Researcher: The target is a DUF6985 domain-containing protein from Actinomycetota, possibly one domain of it: MTEKNDKRELWGRDFELPVSFVCASNEDILDSQRQARDAFLASWNEVEASKDAIARYCLNRDGDLIGDSITNIFKYVIPTDIFVLRNTDVHEVALMCNYRYDPEHGLAAVFENERLKKIIPQDEL

The starting nanobody is: QLQLVESGGGLVQAGGSMRLSCAASRNIGVYLMGWHRQAPGKQRELVAKIGSGSADYADSVKGRFTISRDNTKNTVYLQMNSLKVEDTAVYYCAAENLIRGKTYWGQGTQVTVSS

In silico complex, binder last:
């Protein structure tokens, strides 16, 4: 299920990032997923703070194409949507992004309990 | 690309039991996992599917078959009890990615139930 989200600023640009809940056709959205969505959006400063880690991920992976630093993250990474996973032990939420050097898989910044834990291609979620 | 490898098939007498396994090449936590089967001359049909904790079964196998998953081993199982000759088919593991909607299939394992 996907729900519209209000416009908010991320890394200096406005986005309306829809929220999708990972849910099989024979299952319902969990209360824990709704709580994870609420906590993620309420802790937007942590999402803002992930910029440098995402830039480092890009440089570690594709520094030969990018160079030594990134001054404009949007040259490489565009946030597109938010995915709420089905983890019931922790709030697990992914910021999904297009990535210039991986158009097929992009990247996902995965947050656990409102803290960035890893950055991976989206097909590794 | 997710790869799926089935095992555990073979020949079994009617009334017997068999357990199929499906090993995935990576984490299956965001996948709806399932077993399908195709008998000679018939179309492939859903046997069982399992999300994060909810399982559904075809009417023809309810009470006899049990699907389960172990995400720590990236493996899905189909326990088949009280087997009938009509359960004879090639059984395929399937994984539907709940994020992007793509479905992956194994190559299948033959189950033959003899009278």
């Amino acid at each position: 299920m996907t729900e519209k989200n209000d416009k908010r600023e991320l890394w200096g640009r406005d986005f309306e990032l829809p929220v999708s809940f990972v849910c099989a056709s024979n299952e319902d959205i969990l209360d824990s997923q709704r709580q994870a969505r609420d906590a993620f959006l309420a802790s937007w400063n942590e999402v803002e703070a992930s910029k440098d880690a995402i830039a480092r991920y890009c440089l570690n992976r594709d520094g030969d194409l990018i160079g030594d630093s990134i001054t404009n993250i949007f040259k490489y990474v565009i946030p597109t949507d938010i995915f709420v996973l089905r983890n019931t032990d922790v709030h697990e939420v992914a910021l999904m992004c297009n990535y210039r050097y991986d158009p097929e898989h992009g990247l996902a910044a995965v947050f656990e309990n409102e803290r960035l834990k890893k950055i991976i291609p989206q097909d590794e979620l | 690309q997710l790869q799926l490898v089935e095992s555990g098939g073979g020949l079994v007498q009617a009334g017997g039991s068999m357990r199929l396994s499906c090993a995935a090449s990576r984490n299956i936590g965001v996948y709806l996992m399932g077993w399908h089967r195709q008998a000679p001359g018939k179309q492939r049909e859903l046997v069982a599917k399992i999300g994060s904790g909810s399982a559904d079964y075809a009417d023809s196998v309810k009470g006899r078959f049990t699907i389960s998953r172990d995400n720590t081993k990236n493996t899905v199982y189909l326990q088949m009890n009280s087997l009938k000759v009509e359960d004879t088919a090639v059984y395929y593991c399937a994984a539907e990615n709940l994020i992007r909607g793509k479905t992956y299939w194994g190559q299948g394992t033959q189950v033959t139930v003899s009278s």

Where does it sit?

Modeller: Against the target's loop from Val22 to Glu27, a hydrophobic surface including Phe83 and Leu125, and polar residues such as Arg86 and Gln122. The binder's CDR2 supplies hydrogen bonds, and its CDR3 much of the hydrophobic packing. Numbering is sequential along each chain, with no antibody scheme. All structures and changes in binding here are computed, not measured.

Researcher: What does the first step, Ser52→Asp + Arg100→Met, do to the binder?

Modeller: It brings a large predicted loss. Ser52 in CDR2 hydrogen-bonds to target Glu27 and Arg86, and Arg100 in CDR3 to target Gln122. Methionine lacks arginine's hydrogen-bond donors, but the variant cannot be placed reliably, and this step does not separate the replacements.

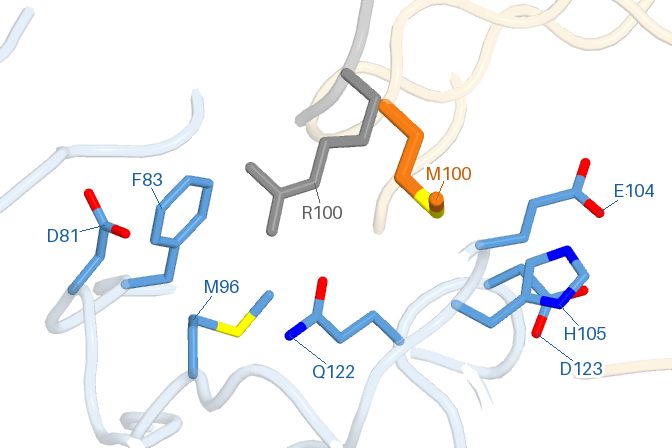
Arg100→Met near target Asp81, Phe83 and Gln122, with the old side chain gray, the new one orange and target residues blue. In every panel, a dashed line is a polar contact in that particular model; only those that persist from model to model count as bonds in the text.

Researcher: And Ser52→Asp alone?

Modeller: It is predicted to bind far worse than the start. Serine's neutral hydroxyl sits near both target Glu27 and Arg86. Aspartate could be repelled by one and attracted by the other, and here the balance may be unfavorable, though its contacts are uncertain.

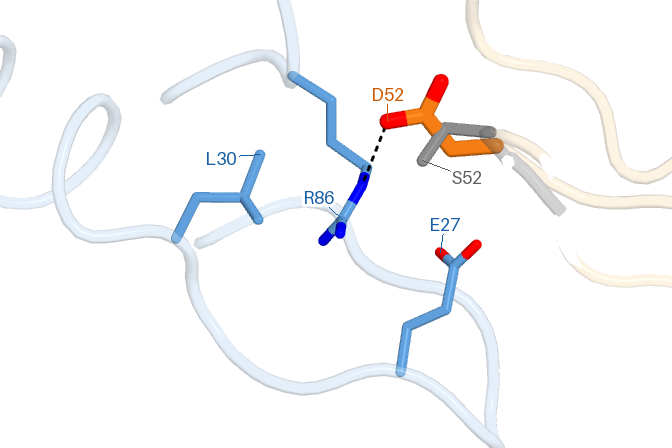
Ser52→Asp beside target Glu27 and Arg86.

Researcher: What about Gly51→Arg + Ser52→Asn?

Modeller: The modelled interface deteriorates sharply, leaving no dependable pose. Gly51 only grazes target Ala24 and Glu27. Arginine may not fit there, or asparagine may upset the hydrogen bonds at position 52.

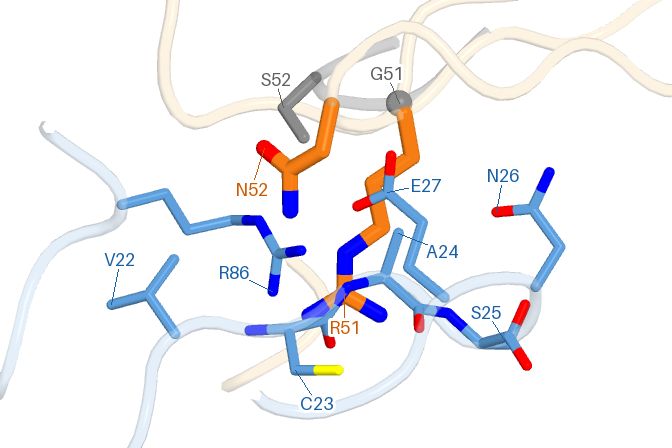
Gly51→Arg + Ser52→Asn laid onto the earlier design's pose, near target Ala24, Glu27 and Arg86.

Researcher: How does Arg26→Lys in CDR1 fare?

Modeller: Predicted binding is essentially unchanged. The arginine brushes target Asp123 and Glu124, whereas lysine forms a salt bridge with Asp123, and binder Lys49 gains a hydrogen bond to target Ser25. These added contacts bring no clear benefit, so the start remains the best design so far.

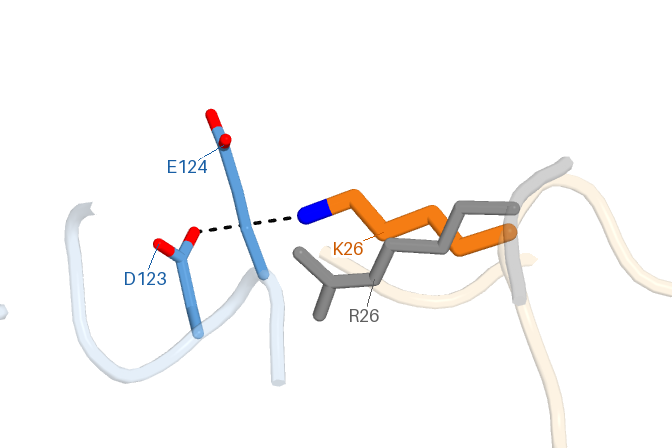
Arg26→Lys beside target Asp123 and Glu124.

Researcher: And Tyr31→Arg + Ser52→Asn + Gly53→Leu + Asp56→Leu?

Modeller: This is expected to be a much weaker binder. Tyr31 has little contact with target Asp123, but Ser52 and Gly53 make backbone hydrogen bonds to target Glu27, and Asp56 bonds to target Asn26. Disruption of that CDR2 network is plausible, although the new arrangement is unresolved.

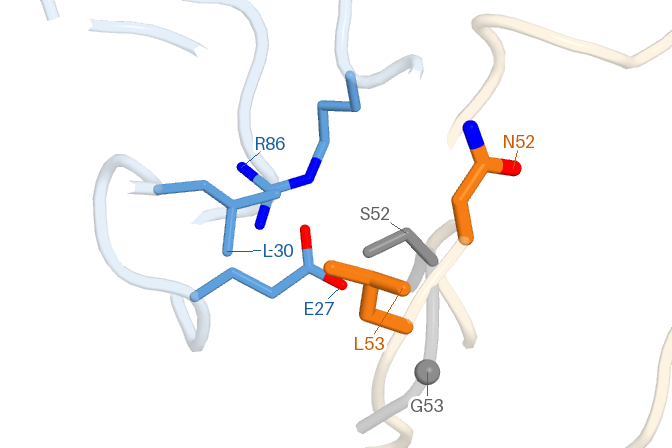
Ser52→Asn + Gly53→Leu near target Glu27, Leu30 and Arg86.

Researcher: What does Asp56→Ile do by itself?

Modeller: The predicted loss is large. Asp56 rests against target Asn26 and hydrogen-bonds to it. Isoleucine's side chain cannot make that bond, suggesting a preference for polarity here, though there is no trustworthy pose to confirm it.

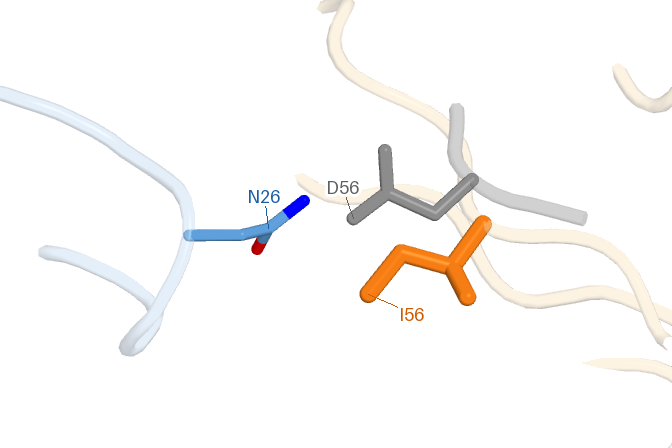
Asp56→Ile beside target Asn26.

Researcher: What about Tyr31→Ile + Arg100→Tyr?

Modeller: The pair is predicted to bind far worse, with no clear placement. It removes a ring lying near target Asp123 and the arginine that bonds to target Gln122. Either could matter.

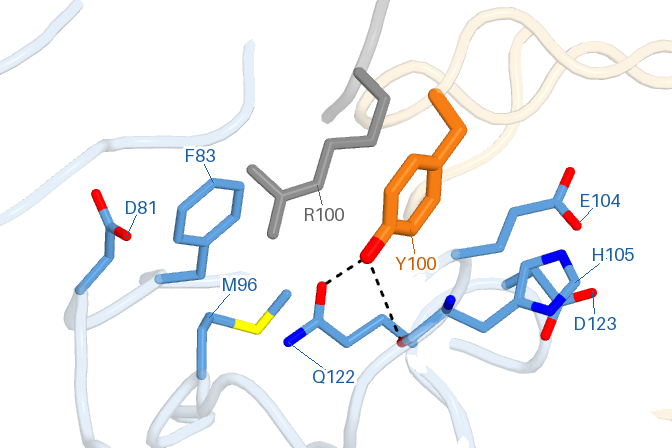
Arg100→Tyr near target Asp81, Phe83 and Gln122.

Researcher: And Gly53→Arg + Ile99→Leu?

Modeller: The modelled interface deteriorates greatly. Gly53's backbone bonds to target Glu27, while Ile99 lies against target Phe83 and Leu125. Leucine's different branching might spoil that fit, or arginine might be repelled by target Arg86. The variant's geometry is too uncertain to say.

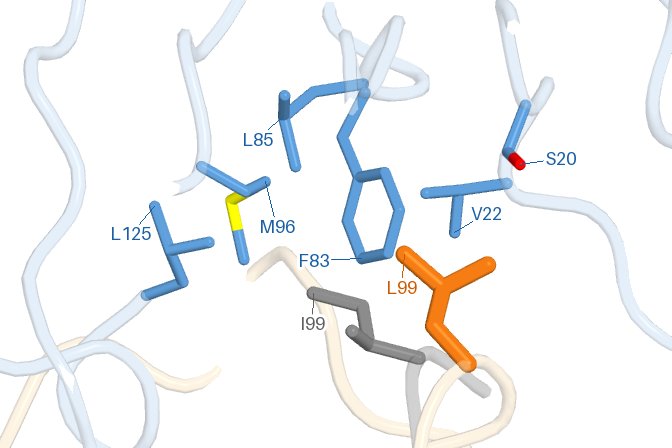
Ile99→Leu among target Val22, Phe83 and Leu125.

Researcher: How about Arg100→Thr alone?

Modeller: A much weaker binder is expected. Its contacts cannot be assigned, but threonine is probably too short to reach target Gln122 as arginine does. It also gives up a positive charge near target Asp81.

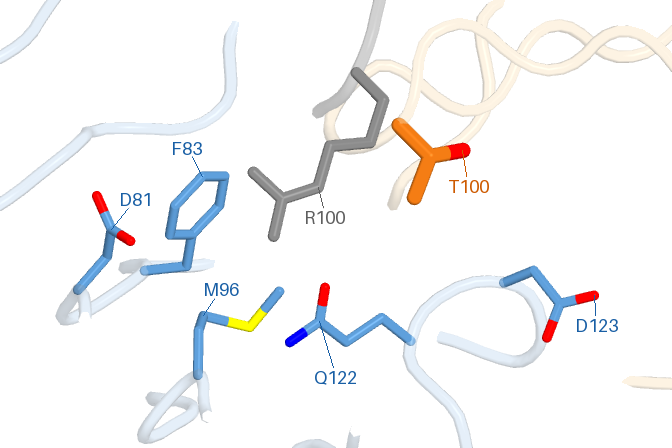
Arg100→Thr near target Asp81, Phe83 and Gln122.

Researcher: What does Gly29→Arg in CDR1 do?

Modeller: It gives a predicted gain. Glycine has no steady contact with the target, whereas arginine reaches target Glu92 and forms a salt bridge, the likely source of the benefit. This becomes the best design so far, and Arg29 is carried forward.

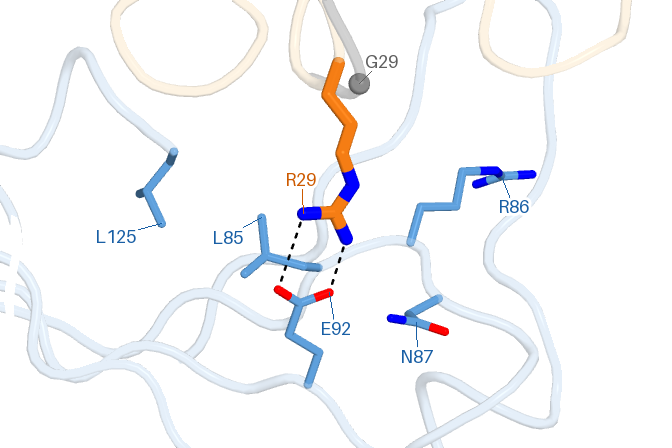
Gly29→Arg near target Arg86, Glu92 and Leu125.

Researcher: On that design, what about Leu32→Tyr?

Modeller: It is predicted to bind much worse. Leu32 sits at the edge of contact with target Ala24, Ser25 and Asn26. A bulky ring may crowd that loop, but no reliable pose emerges.

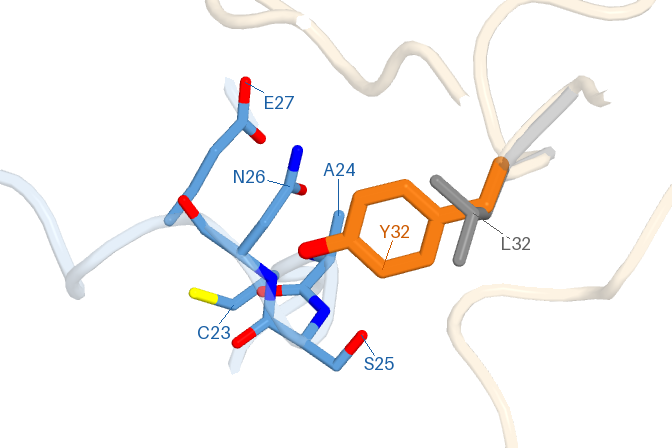
Leu32→Tyr laid onto the earlier design's pose, beside target Ala24, Ser25 and Asn26.

Researcher: And Ser52→Asp + Gly53→Asn?

Modeller: The modelled interface improves, and both replacements join the best design so far. Both positions keep their backbone bonds to target Glu27. Asp52 now packs against target Arg86 and forms a salt bridge where serine offered a hydrogen bond, and binder Leu32 settles against target Ala24.

Ser52→Asp alone gives a large predicted loss on the starting design, so context matters. Asn53, Arg29 or both may help aspartate engage Arg86, but no variant distinguishes these possibilities.

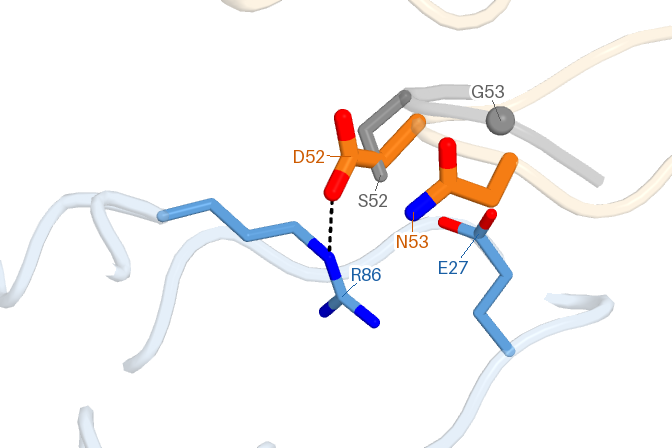
Ser52→Asp + Gly53→Asn beside target Glu27 and Arg86.

Researcher: How does Leu32→Thr fare?

Modeller: There is a large predicted loss. The shorter, more polar threonine may give up leucine's packing against target Ala24, although its placement is uncertain and the effect could depend on neighboring residues.

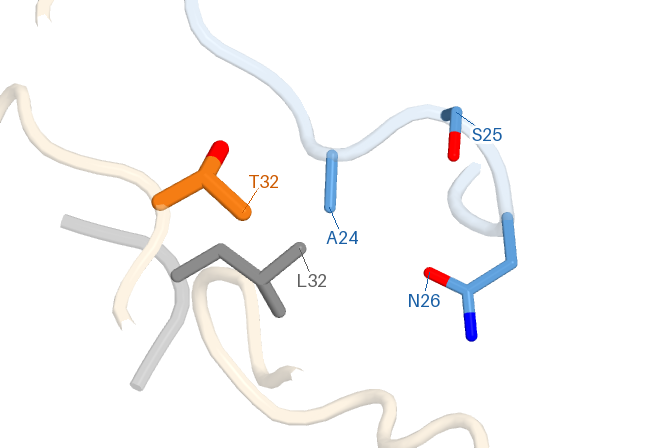
Leu32→Thr beside target Ala24, Ser25 and Asn26.

Researcher: What about Asn27→His + Asp52→Gly + Ser54→His + Asp56→Ala?

Modeller: That is expected to be a far weaker binder. Binder Asn27 bonds to the backbone of target Leu125, Asp52 pairs with target Arg86, Ser54 makes backbone bonds to target Asn26 and Glu27, and Asp56 leans on Asn26. Glycine cannot keep the salt bridge, but with so much changed and no settled pose, the cause cannot be isolated.

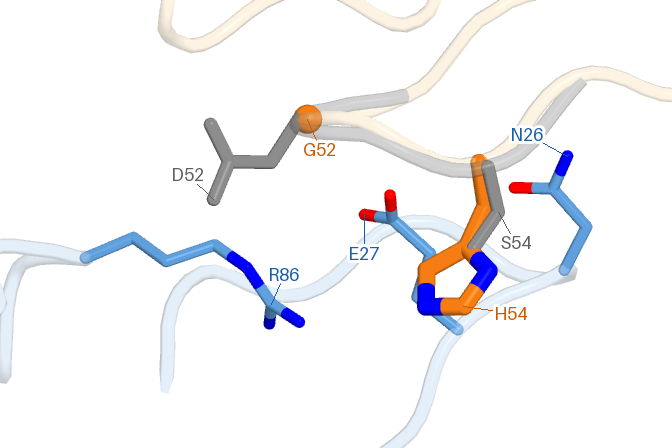
Asp52→Gly + Ser54→His laid onto the earlier design's pose, near target Asn26, Glu27 and Arg86.

Researcher: And Asn27→Gly + Leu32→Ser + Asn53→Val + Leu98→Val?

Modeller: This is predicted to bind better and becomes the best design so far. Gly27 trades asparagine's bond to target Leu125 for a backbone-to-backbone bond with target Asp123. Ser32 only skims target Ala24, so close packing there is dispensable in this setting. Val53 keeps the backbone bond to target Glu27, and Val98, like leucine, packs against target Val22, Cys23 and Ala24.

Elsewhere, binder Arg29 adds a bond to target Arg86's backbone and packing against Leu125, and Ser54 adds a bond to target Glu27. Binder Val30, Ile99 and Arg100 lose contacts with target Val22, Leu125 and Gln122, respectively. No single replacement can take the credit.

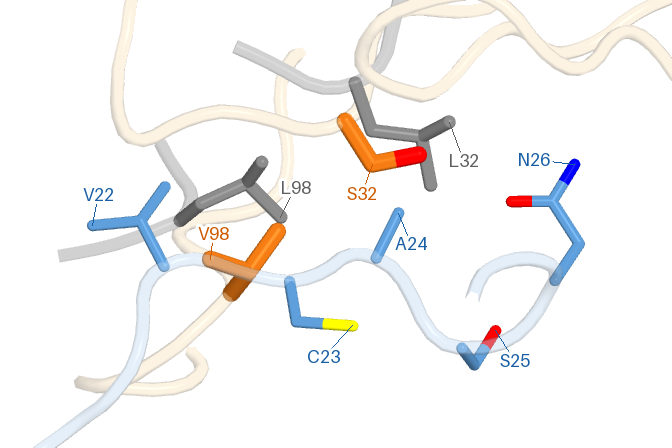
Leu32→Ser + Leu98→Val along the target loop from Val22 to Asn26.

Researcher: What does Arg100→Tyr do on this design?

Modeller: The modelled interface deteriorates, so arginine stays. Here Arg100 forms a salt bridge with target Asp81 and lies against target Phe83. Tyrosine keeps that packing but offers Asp81 only a hydrogen bond, and binder Ile99 loses its packing against target Val22. The positive charge probably matters.

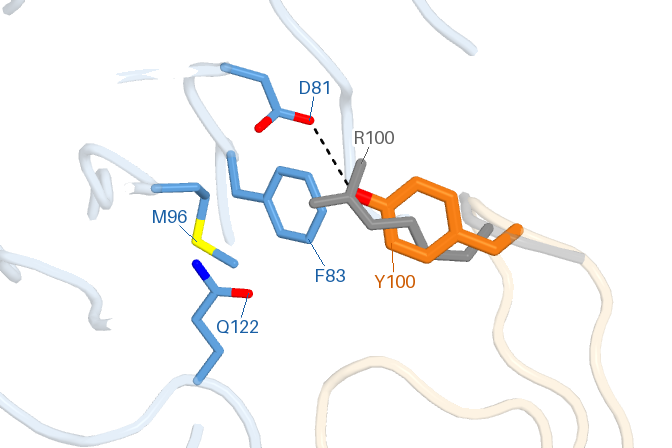
Arg100→Tyr beside target Asp81 and Phe83.

Researcher: Which design is best overall?

Modeller: The one carrying Asn27→Gly + Gly29→Arg + Leu32→Ser + Ser52→Asp + Gly53→Val + Leu98→Val. It is predicted to bind far better than the start, with a confidently modelled interface. Its sequence is: QLQLVESGGGLVQAGGSMRLSCAASRGIRVYSMGWHRQAPGKQRELVAKIGDVSADYADSVKGRFTISRDNTKNTVYLQMNSLKVEDTAVYYCAAENVIRGKTYWGQGTQVTVSS

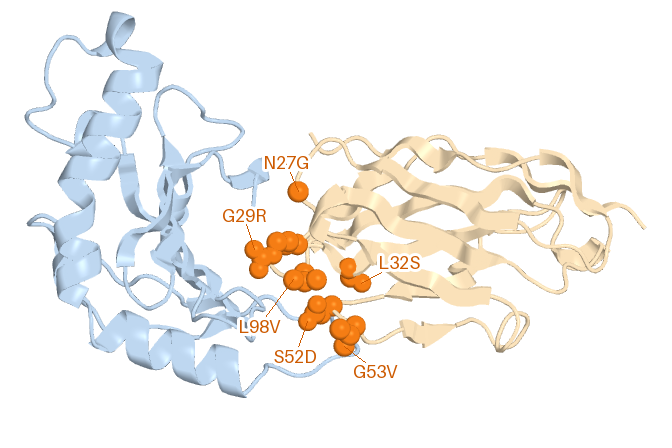
The whole final complex, with the target pale blue, the binder pale orange and side chains that differ from the start as orange spheres.

Researcher: So what does this target want from a binder?

Modeller: The predictions favor complementary charges around a hydrophobic patch. Binder Arg29 pairs with target Glu92, the only gain isolated by a single replacement, and Arg100 with target Asp81. Arg26 pairs with target Asp123, and lysine serves about equally on the starting design. Asp52 pairs with target Arg86, but is favored only alongside Arg29 and a replaced Gly53.

The patch suits aliphatic side chains: binder Val30 and Ile99 cover target Phe83, and Val98 lies along target Val22 to Ala24. Binder positions 52 to 54 hold target Glu27 through backbone bonds, with asparagine or valine accommodated at 53. Binder Asp56 bonds to target Asn26, Gly27 to target Asp123, and Gln1 to target Glu104.

The predictions disfavor an uncharged residue at binder position 100, a hydrophobic one at 56, and tyrosine or threonine at 32, although serine is accommodated there in combination. They favor judging CDR2 replacements in context, since the same side chain can accompany a predicted loss in one setting and a gain in another.